# Designing a nanobody against ribosomal protein bS16

A glutamate projects from a strand of bS16, a protein of the bacterial small ribosomal subunit. It lies in the site our nanobody addresses, along with neighbouring strands, loops and a lysine on a helix.

Target sequence: MPVKMRLKRLGTKKRPCYRIVVADVRSPRDGQVVEEVGLYQPLTDPATIEINEEAAIKHIMNGVMPTQTVKGLLKKKGILAKIHELKSKKK

Starting nanobody: QVQLQESGGGLVQPGGSLRLSCAASGFTFSEAYLRWYRQAPGEEREFVAFISRRFGSINYADSVKGRFTISRDNGKNTLYLQMNSLKPEDTAVYFCVAQIYPYRFSWGQGTQVTVSS

Structure prediction before any mutation:
């Protein structure tokens, strides 16, 4: 089943909070998810970015596509660089 | 009742090291995002370091990268800041801050760090 890694909105306009989730592309945005892999709060100082690196790497290595926004968060935390290293080293 | 108590501050020569501790109680420590801030006299409070509640997500202010290390021990309900290669510009009161999910912030009273010849 095609799945994506995307933000699931929580919180309010003044205090936005997002879960970073792996979910089926056909699921409603407020529907069930395959796995929660992190949390993002853009308006804290600094922004709160919490990512389960091991889970995120596992899903992306298995073909899960992050949305553009999630890809930016993964890059900021150095996770995309680590995935690149893993793909260049086989076994 | 939430309590945060910093310790380990003091006077140190440039190039020296200090380890700050922050003992926490009154909340579920393992579920909090933890931060260090500092404030020099006459200055605004400045972000120093962040550690998430899980997975080892860490950030530093550019001015302290490579010199300071934040860590936490959930078994002891204690946040740490290892400060190496200290400079006079690191002189400030250092504050332990807990962000208790989702947006409740609690501040410690601070510990003075002075870097001077």

All structures and binding effects described here are computed, and none is measured. Residues are numbered sequentially along each chain, without an antibody numbering scheme. At each step a script changes the binder, and we compare the variant with the reference, the best design so far.

## 1. R35N/S52T

The binder's Arg35, in CDR1, hydrogen-bonds to the target's Thr48 and Pro46 backbone. Its Ser52, in CDR2, rests against that glutamate, Glu50.

The predicted verdict on R35N/S52T is that binding worsens. The variant cannot be placed reliably on the target. Asparagine may be too short to replace arginine, but the two changes cannot be separated.

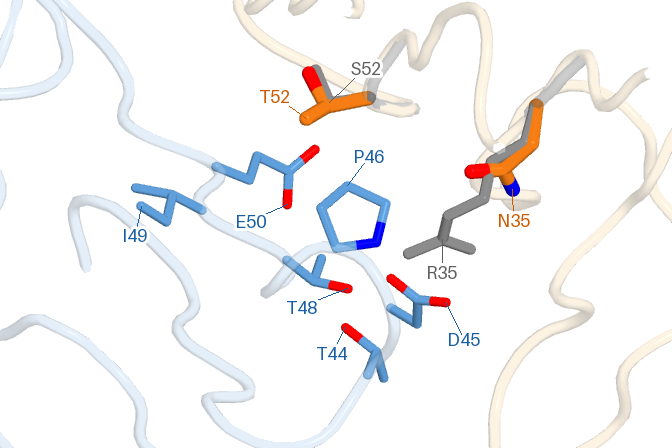
R35N/S52T overlaid on the reference pose near target Pro46, Thr48 and Glu50, with old side chains gray, new ones orange and target residues blue. Each close-up shows one of several predicted models, with close polar atoms joined by dashes; the text counts only contacts that most of the models share.

## 2. N59W/Y103V

The binder's Asn59, in CDR2, hydrogen-bonds to target Lys77. Its Tyr103, in CDR3, lies against target Arg15 and Thr44 and hydrogen-bonds to the backbone of Arg15 and Pro16.

For this variant, predicted affinity declines, and no dependable binding geometry emerges. Both changes remove a polar group, so either could be responsible.

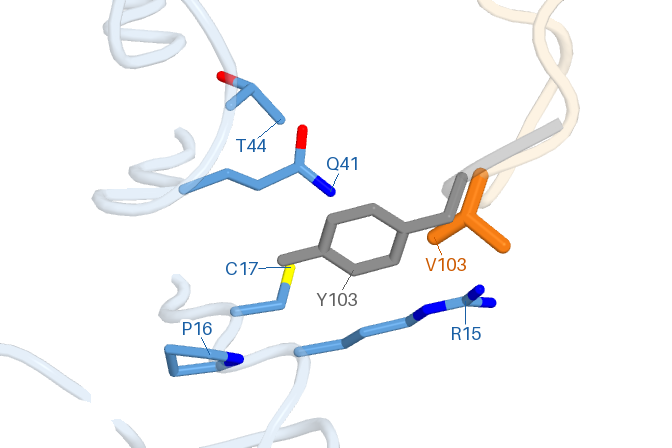
Y103V overlaid on the reference pose, beside target Arg15, Pro16 and Thr44.

## 3. Y103I

Here the binder's Tyr103 changes alone, with the same contacts around target Arg15 at stake.

In the model, Y103I makes the binder less sticky toward the target and leaves its position uncertain. Isoleucine lacks both the flat ring and the hydroxyl, which probably suit this polar loop.

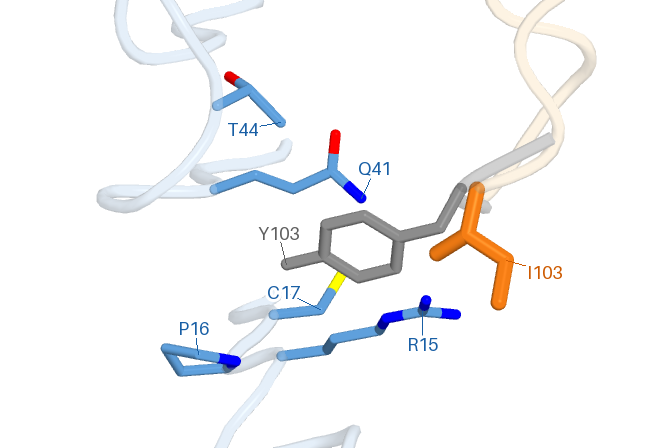
Y103I overlaid on the reference pose, beside target Arg15, Pro16 and Thr44.

## 4. S52N/Y103R

The binder's Ser52, next to target Glu50, becomes asparagine. Its Tyr103, next to target Arg15, becomes arginine.

Together these are predicted to reduce binding, and the complex is poorly defined. Arginine could repel the target's Arg15, although the larger residue at binder position 52 may also contribute.

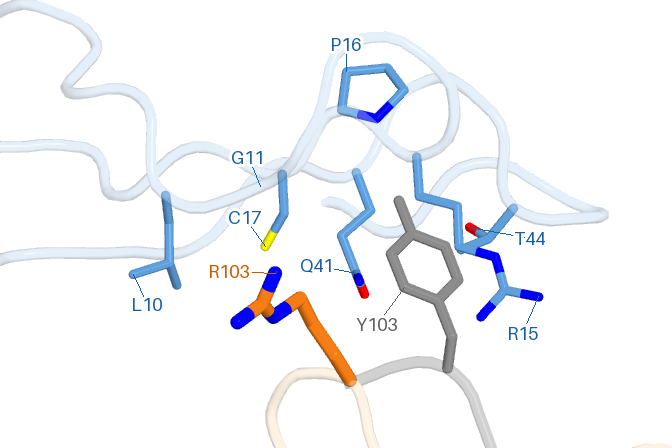
Y103R with target Arg15, Pro16, Gln41 and Thr44.

## 5. R53V/R104G

The binder's Arg53, in CDR2, forms a salt bridge with target Glu50. Its Arg104, in CDR3, has no lasting contact with the target.

This form is expected to grip the target less tightly, and it finds no convincing placement. Valine cannot form the salt bridge, and glycine may loosen CDR3.

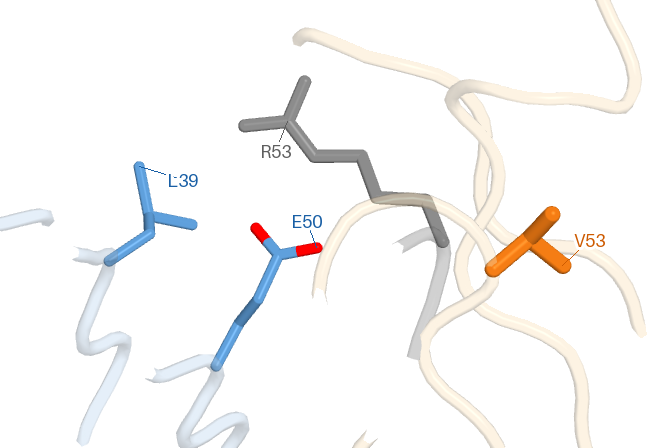
R53V overlaid on the reference pose, near target Leu39 and Glu50.

## 6. R53L

Now only the binder's Arg53, partner of target Glu50, is replaced.

The computed verdict is weaker binding, again without a trustworthy arrangement. In this reference, an aliphatic side chain apparently cannot make up for the charge pair. We still have the starting design as our reference.

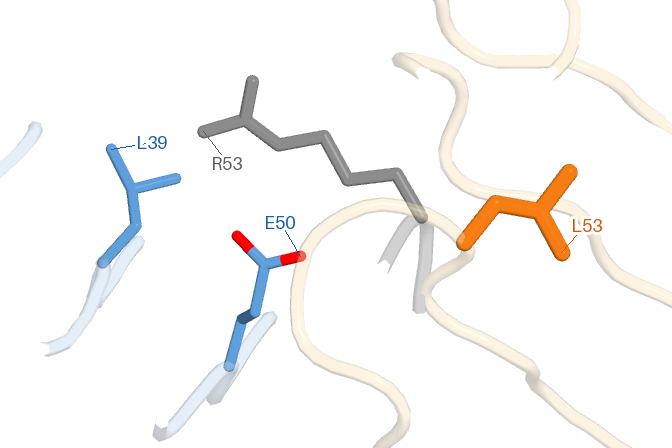
R53L overlaid on the reference pose, near target Leu39 and Glu50.

## 7. F55W

The binder's Phe55, in CDR2, lies across target Glu50, Ile51 and Asn52.

For the F55W variant, predicted affinity improves. Tryptophan keeps those contacts and reaches target Val37 and Gly38, so its larger ring probably covers surface that phenylalanine leaves open. The binder's Arg54 also gains a salt bridge to target Glu36, and its Ile58 backbone bonds to target Lys77. This variant becomes the reference.

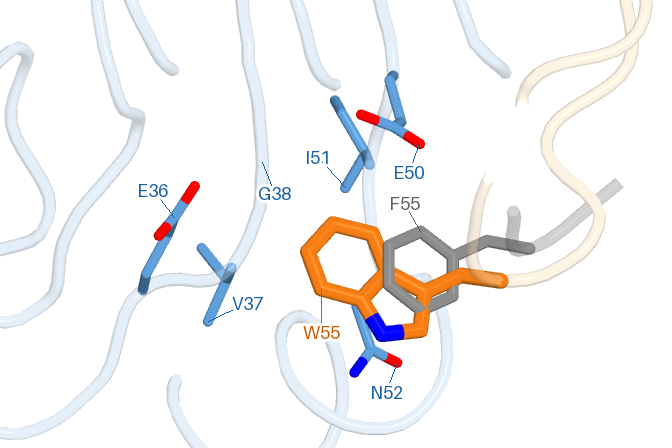
F55W with target Val37, Gly38, Glu50, Ile51 and Asn52.

## 8. L34M/I58T

The binder's Leu34, in CDR1, makes no regular contact with the target. Its Ile58, in CDR2, bonds to target Lys77 through the backbone.

The pair makes the binder stickier in the model. Met34 likewise stays off the target, Thr58 keeps the backbone bond, and the binder's Arg35 gains a bond to the target's Asp45 backbone. The benefit may be indirect, since neither new side chain adds a contact. Both changes are carried forward.

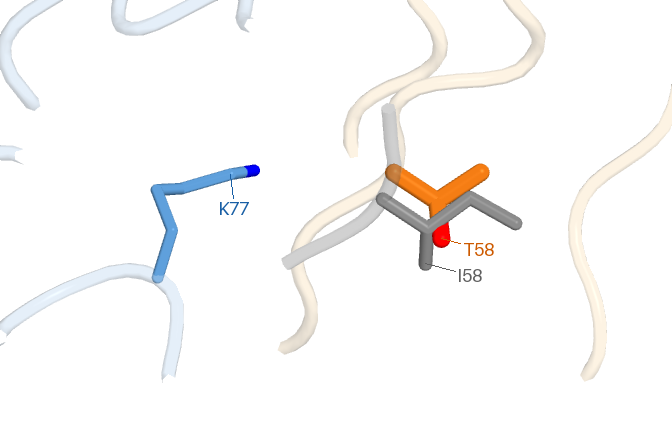
I58T beside target Lys77.

## 9. R53Y/Y101E

In the current reference, the binder's Arg53 only grazes target Glu50. Its Tyr101, in CDR3, rests on target Cys17 and Leu39.

R53Y/Y101E is predicted to boost binding, although neither new residue holds a contact. The binder's Ser52 now hydrogen-bonds to target Glu50, and its Tyr103 gains packing and a backbone bond at target Leu43. Meanwhile, hydrogen bonds from binder Arg35, Arg54 and Gln99 to target Asp45, Glu50 and Thr48, respectively, disappear.

These contacts do not clearly explain the gain. Arg53 may have become dispensable as its salt bridge faded, which would fit steps 5 and 6. Both changes enter the reference.

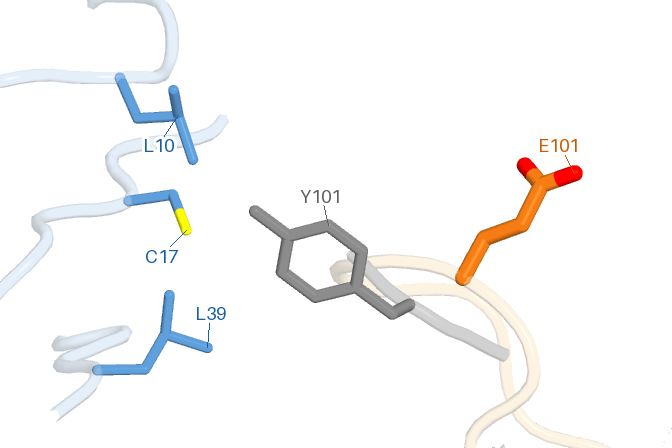
Y101E near target Leu10, Cys17 and Leu39.

## 10. S57R

The binder's Ser57, in CDR2, sits against target Glu50 and hydrogen-bonds to the Ile51 backbone.

The S57R form is predicted to grip far less tightly. Arginine keeps those contacts and adds a salt bridge to target Glu53. However, the binder's Arg54 loses its hold on target Glu50, and its Thr58 loses target Lys77. The bulky side chain seems to displace its neighbours, at a cost the new bridge cannot repay.

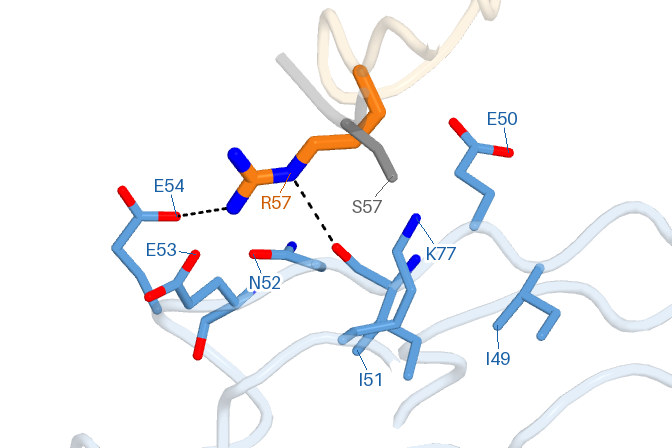
S57R with target Glu50, Ile51, Glu53 and Lys77.

## 11. Y103L

The binder's Tyr103 now nestles among target Arg15, Pro16, Gln41, Leu43 and Thr44, bonding to the backbone of Pro16 and Leu43.

The predicted verdict on Y103L is much weaker binding. Leucine touches only Arg15. As with isoleucine, hydrophobic bulk seems a poor substitute for a ring and hydroxyl that span both target loops.

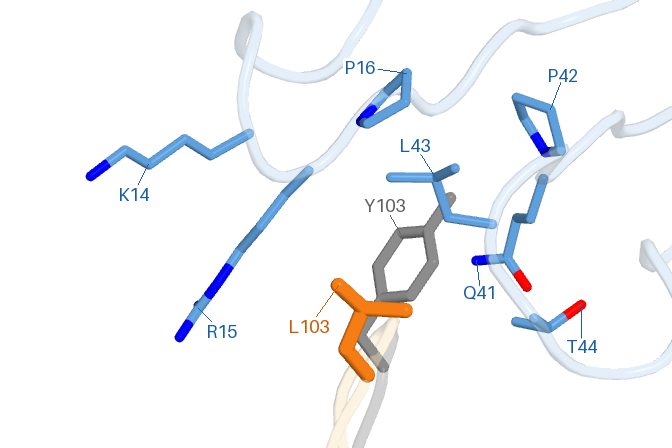
Y103L with target Arg15, Pro16, Gln41, Leu43 and Thr44.

## 12. S57T/P102S

The binder's Ser57 contacts target Glu50 and Ile51, while its Pro102, in CDR3, just brushes target Arg15 and Gln41.

Predicted affinity holds about steady. Thr57 preserves serine's contacts, plausibly because it too is small and carries a hydroxyl. The binder's Ser102 hydrogen-bonds to target Gln41, and its Arg35 regains the target's Asp45 backbone. Extra hydrogen bonds bring no clear advantage here, and neither change is kept.

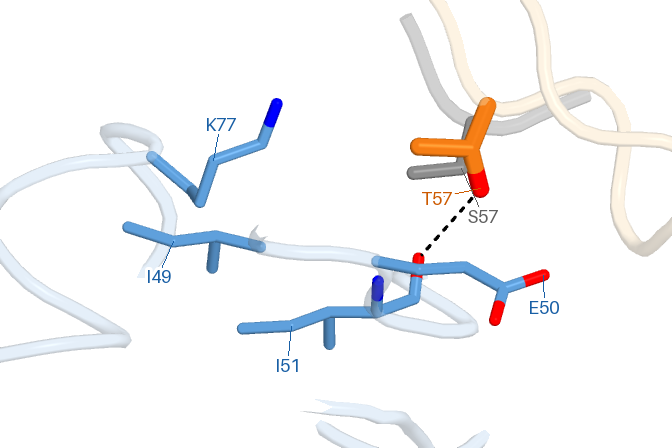
S57T with target Glu50, Ile51 and Lys77.

## 13. R35F

The binder's Arg35 hydrogen-bonds to target Thr48.

R35F renders the binder far less sticky in the model, with no reliable placement. Phenylalanine cannot donate that bond. Taken with step 1, this suggests a need for a long, polar side chain.

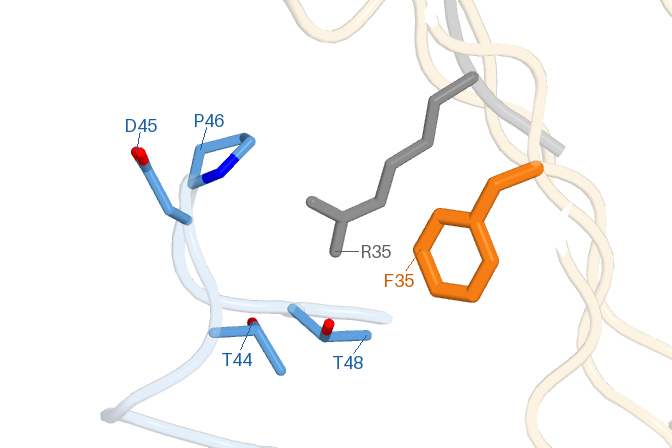
R35F near target Asp45, Pro46 and Thr48.

## 14. R54L/Y103R

The binder's Arg54, in CDR2, forms salt bridges with target Glu36 and Glu50. Its Tyr103 spans the target loops bearing Arg15 and Leu43.

These changes are predicted to reduce binding sharply, leaving the complex ill-defined. Each removes a well-connected side chain, so we cannot divide the loss between them.

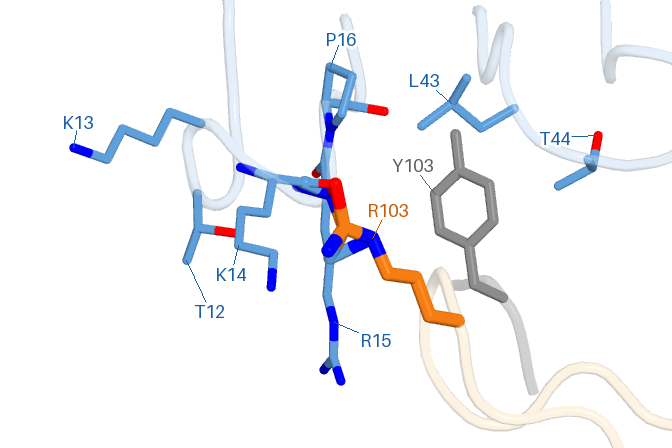
Y103R near target Lys14, Arg15, Pro16 and Leu43.

## 15. F50I

The binder's Phe50, in CDR2, lies against target Thr48.

The F50I form is expected to grip much less tightly, and its position becomes uncertain. Branched isoleucine probably cannot cover the threonine as the flat ring does.

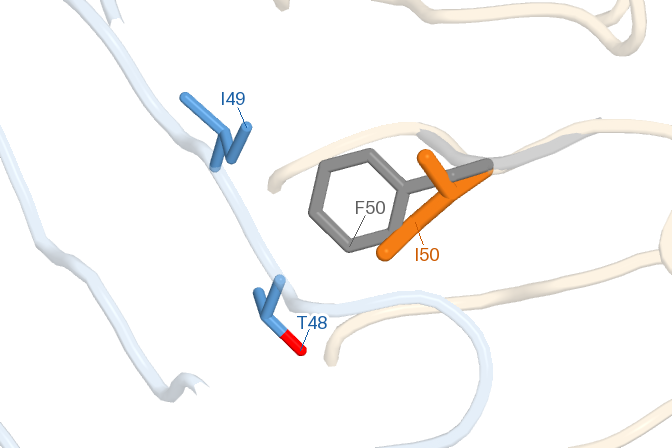
F50I overlaid on the reference pose, beside target Thr48 and Ile49.

## 16. S57L

We return to the binder's Ser57, against target Glu50 and the Ile51 backbone.

The computed verdict on S57L is much worse binding, with no credible arrangement. Since leucine and arginine both fare badly while threonine appears tolerated, space here is probably limited.

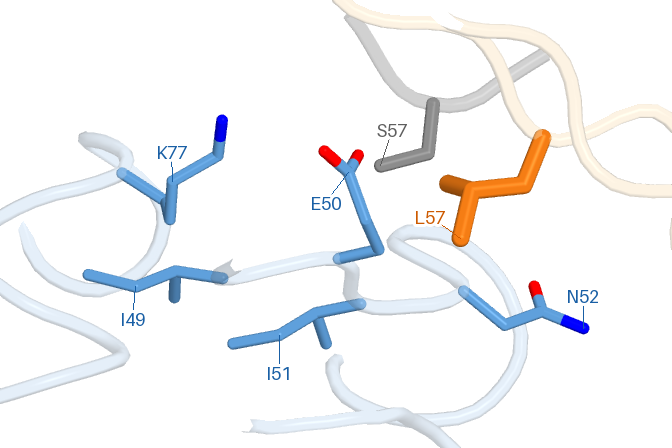
S57L near target Ile49, Glu50 and Ile51.

## 17. Y33K

The binder's Tyr33, in CDR1, covers target Leu39, Thr48 and Glu50 and hydrogen-bonds to the glutamate.

For the Y33K variant, predicted affinity declines. Lysine forms a salt bridge with target Glu50 but abandons Leu39 and Thr48. The binder's Phe50 and Trp55 gain some packing, while its Arg54 loses target Glu50 and its Tyr103 loses target Gln41. The new charge may merely compete with Arg54 while giving up the ring's coverage.

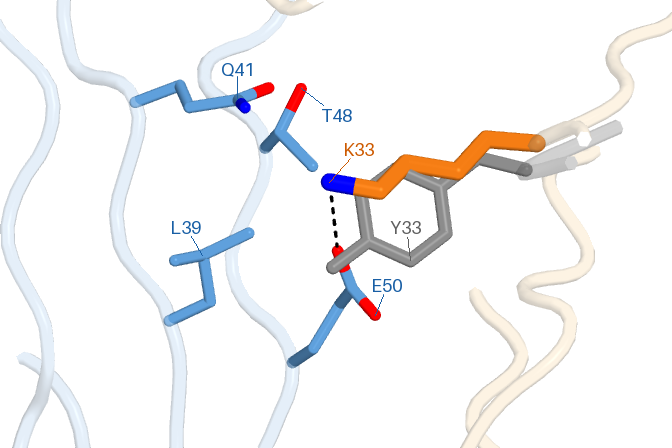
Y33K with target Leu39, Thr48 and Glu50.

## 18. Y33R/F50I

The binder's Tyr33 and Phe50 both rest on target Thr48, and the tyrosine also meets target Leu39 and Glu50.

The combination is predicted to reduce binding. Arg33 makes a salt bridge with target Glu50 but misses Leu39 and Thr48, and Ile50 scarcely reaches Thr48. Binder Arg54 and Tyr103 also lose some packing. The loss is smaller than with F50I alone, so the new salt bridge may partly compensate.

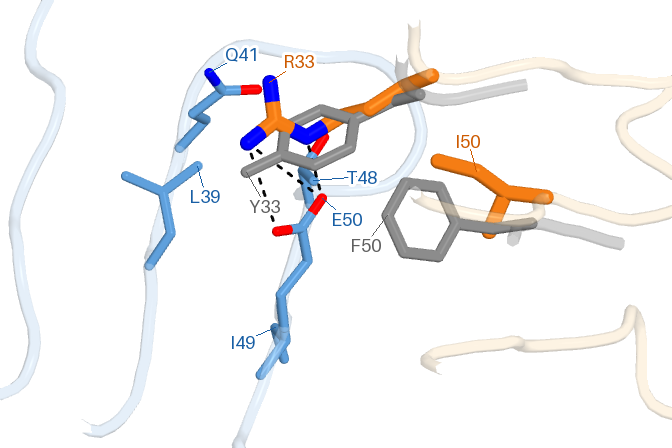
Y33R/F50I with target Leu39, Thr48 and Glu50.

## 19. R54H

Here the binder's Arg54, which links target Glu36 and Glu50, changes alone.

The R54H form is predicted to grip far less tightly and cannot be placed with confidence. Histidine is shorter and mostly neutral, so it probably cannot pair with both carboxylates. The reference stands.

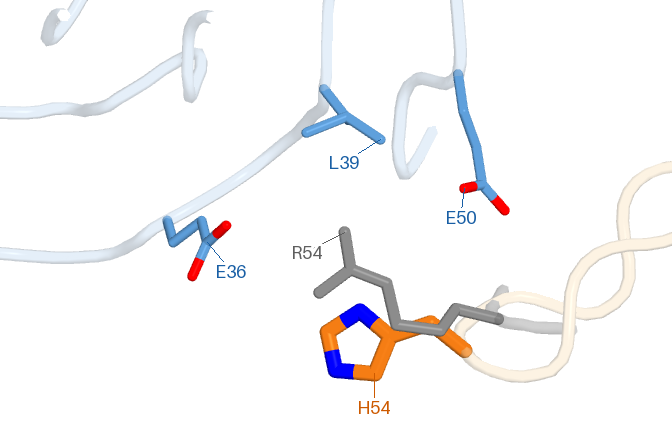
R54H near target Glu36, Leu39 and Glu50.

## What the target wants

The best design comes from step 9 and carries L34M/R53Y/F55W/I58T/Y101E. Its predicted binding is far better than that of the start, although the modelled interface is only moderately certain.

Final nanobody: QVQLQESGGGLVQPGGSLRLSCAASGFTFSEAYMRWYRQAPGEEREFVAFISYRWGSTNYADSVKGRFTISRDNGKNTLYLQMNSLKPEDTAVYFCVAQIEPYRFSWGQGTQVTVSS

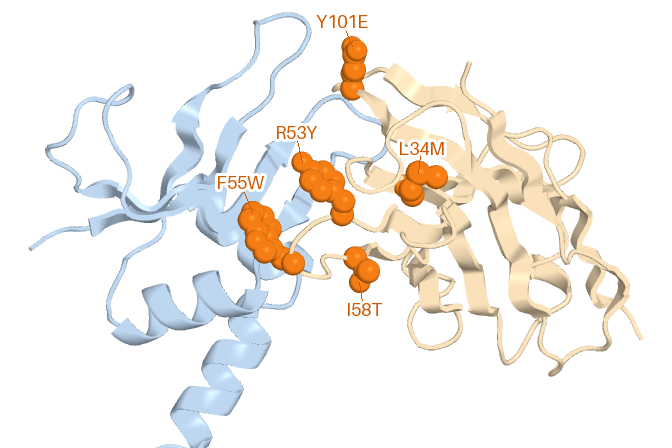
The final complex, with the target pale blue, the binder pale orange and side chains that differ from the start as orange spheres.

The predictions favor surrounding the target's Glu50 with complementary binder side chains. Tyr33 offers a ring and a hydrogen bond, Ser52 a hydroxyl, and Arg54 a long, positive side chain that also reaches target Glu36. Beside them, binder position 55 prefers the broad ring of tryptophan, and position 57 a small residue with a hydroxyl.

At target Thr48, the predictions favor the binder's long, polar Arg35 and aromatic Phe50. Between the target's Arg15 and Leu43 loops, they favor Tyr103 over every replacement tried. Binder Thr58 and Asn59 hold target Lys77 in the model, though neither is tested alone.

The changes to avoid are aliphatic replacements for the contacting rings, bulk at binder position 57, and loss of Arg35 or Arg54. On this surface, a new salt bridge is not predicted to help when it costs existing packing or a neighbour's contacts.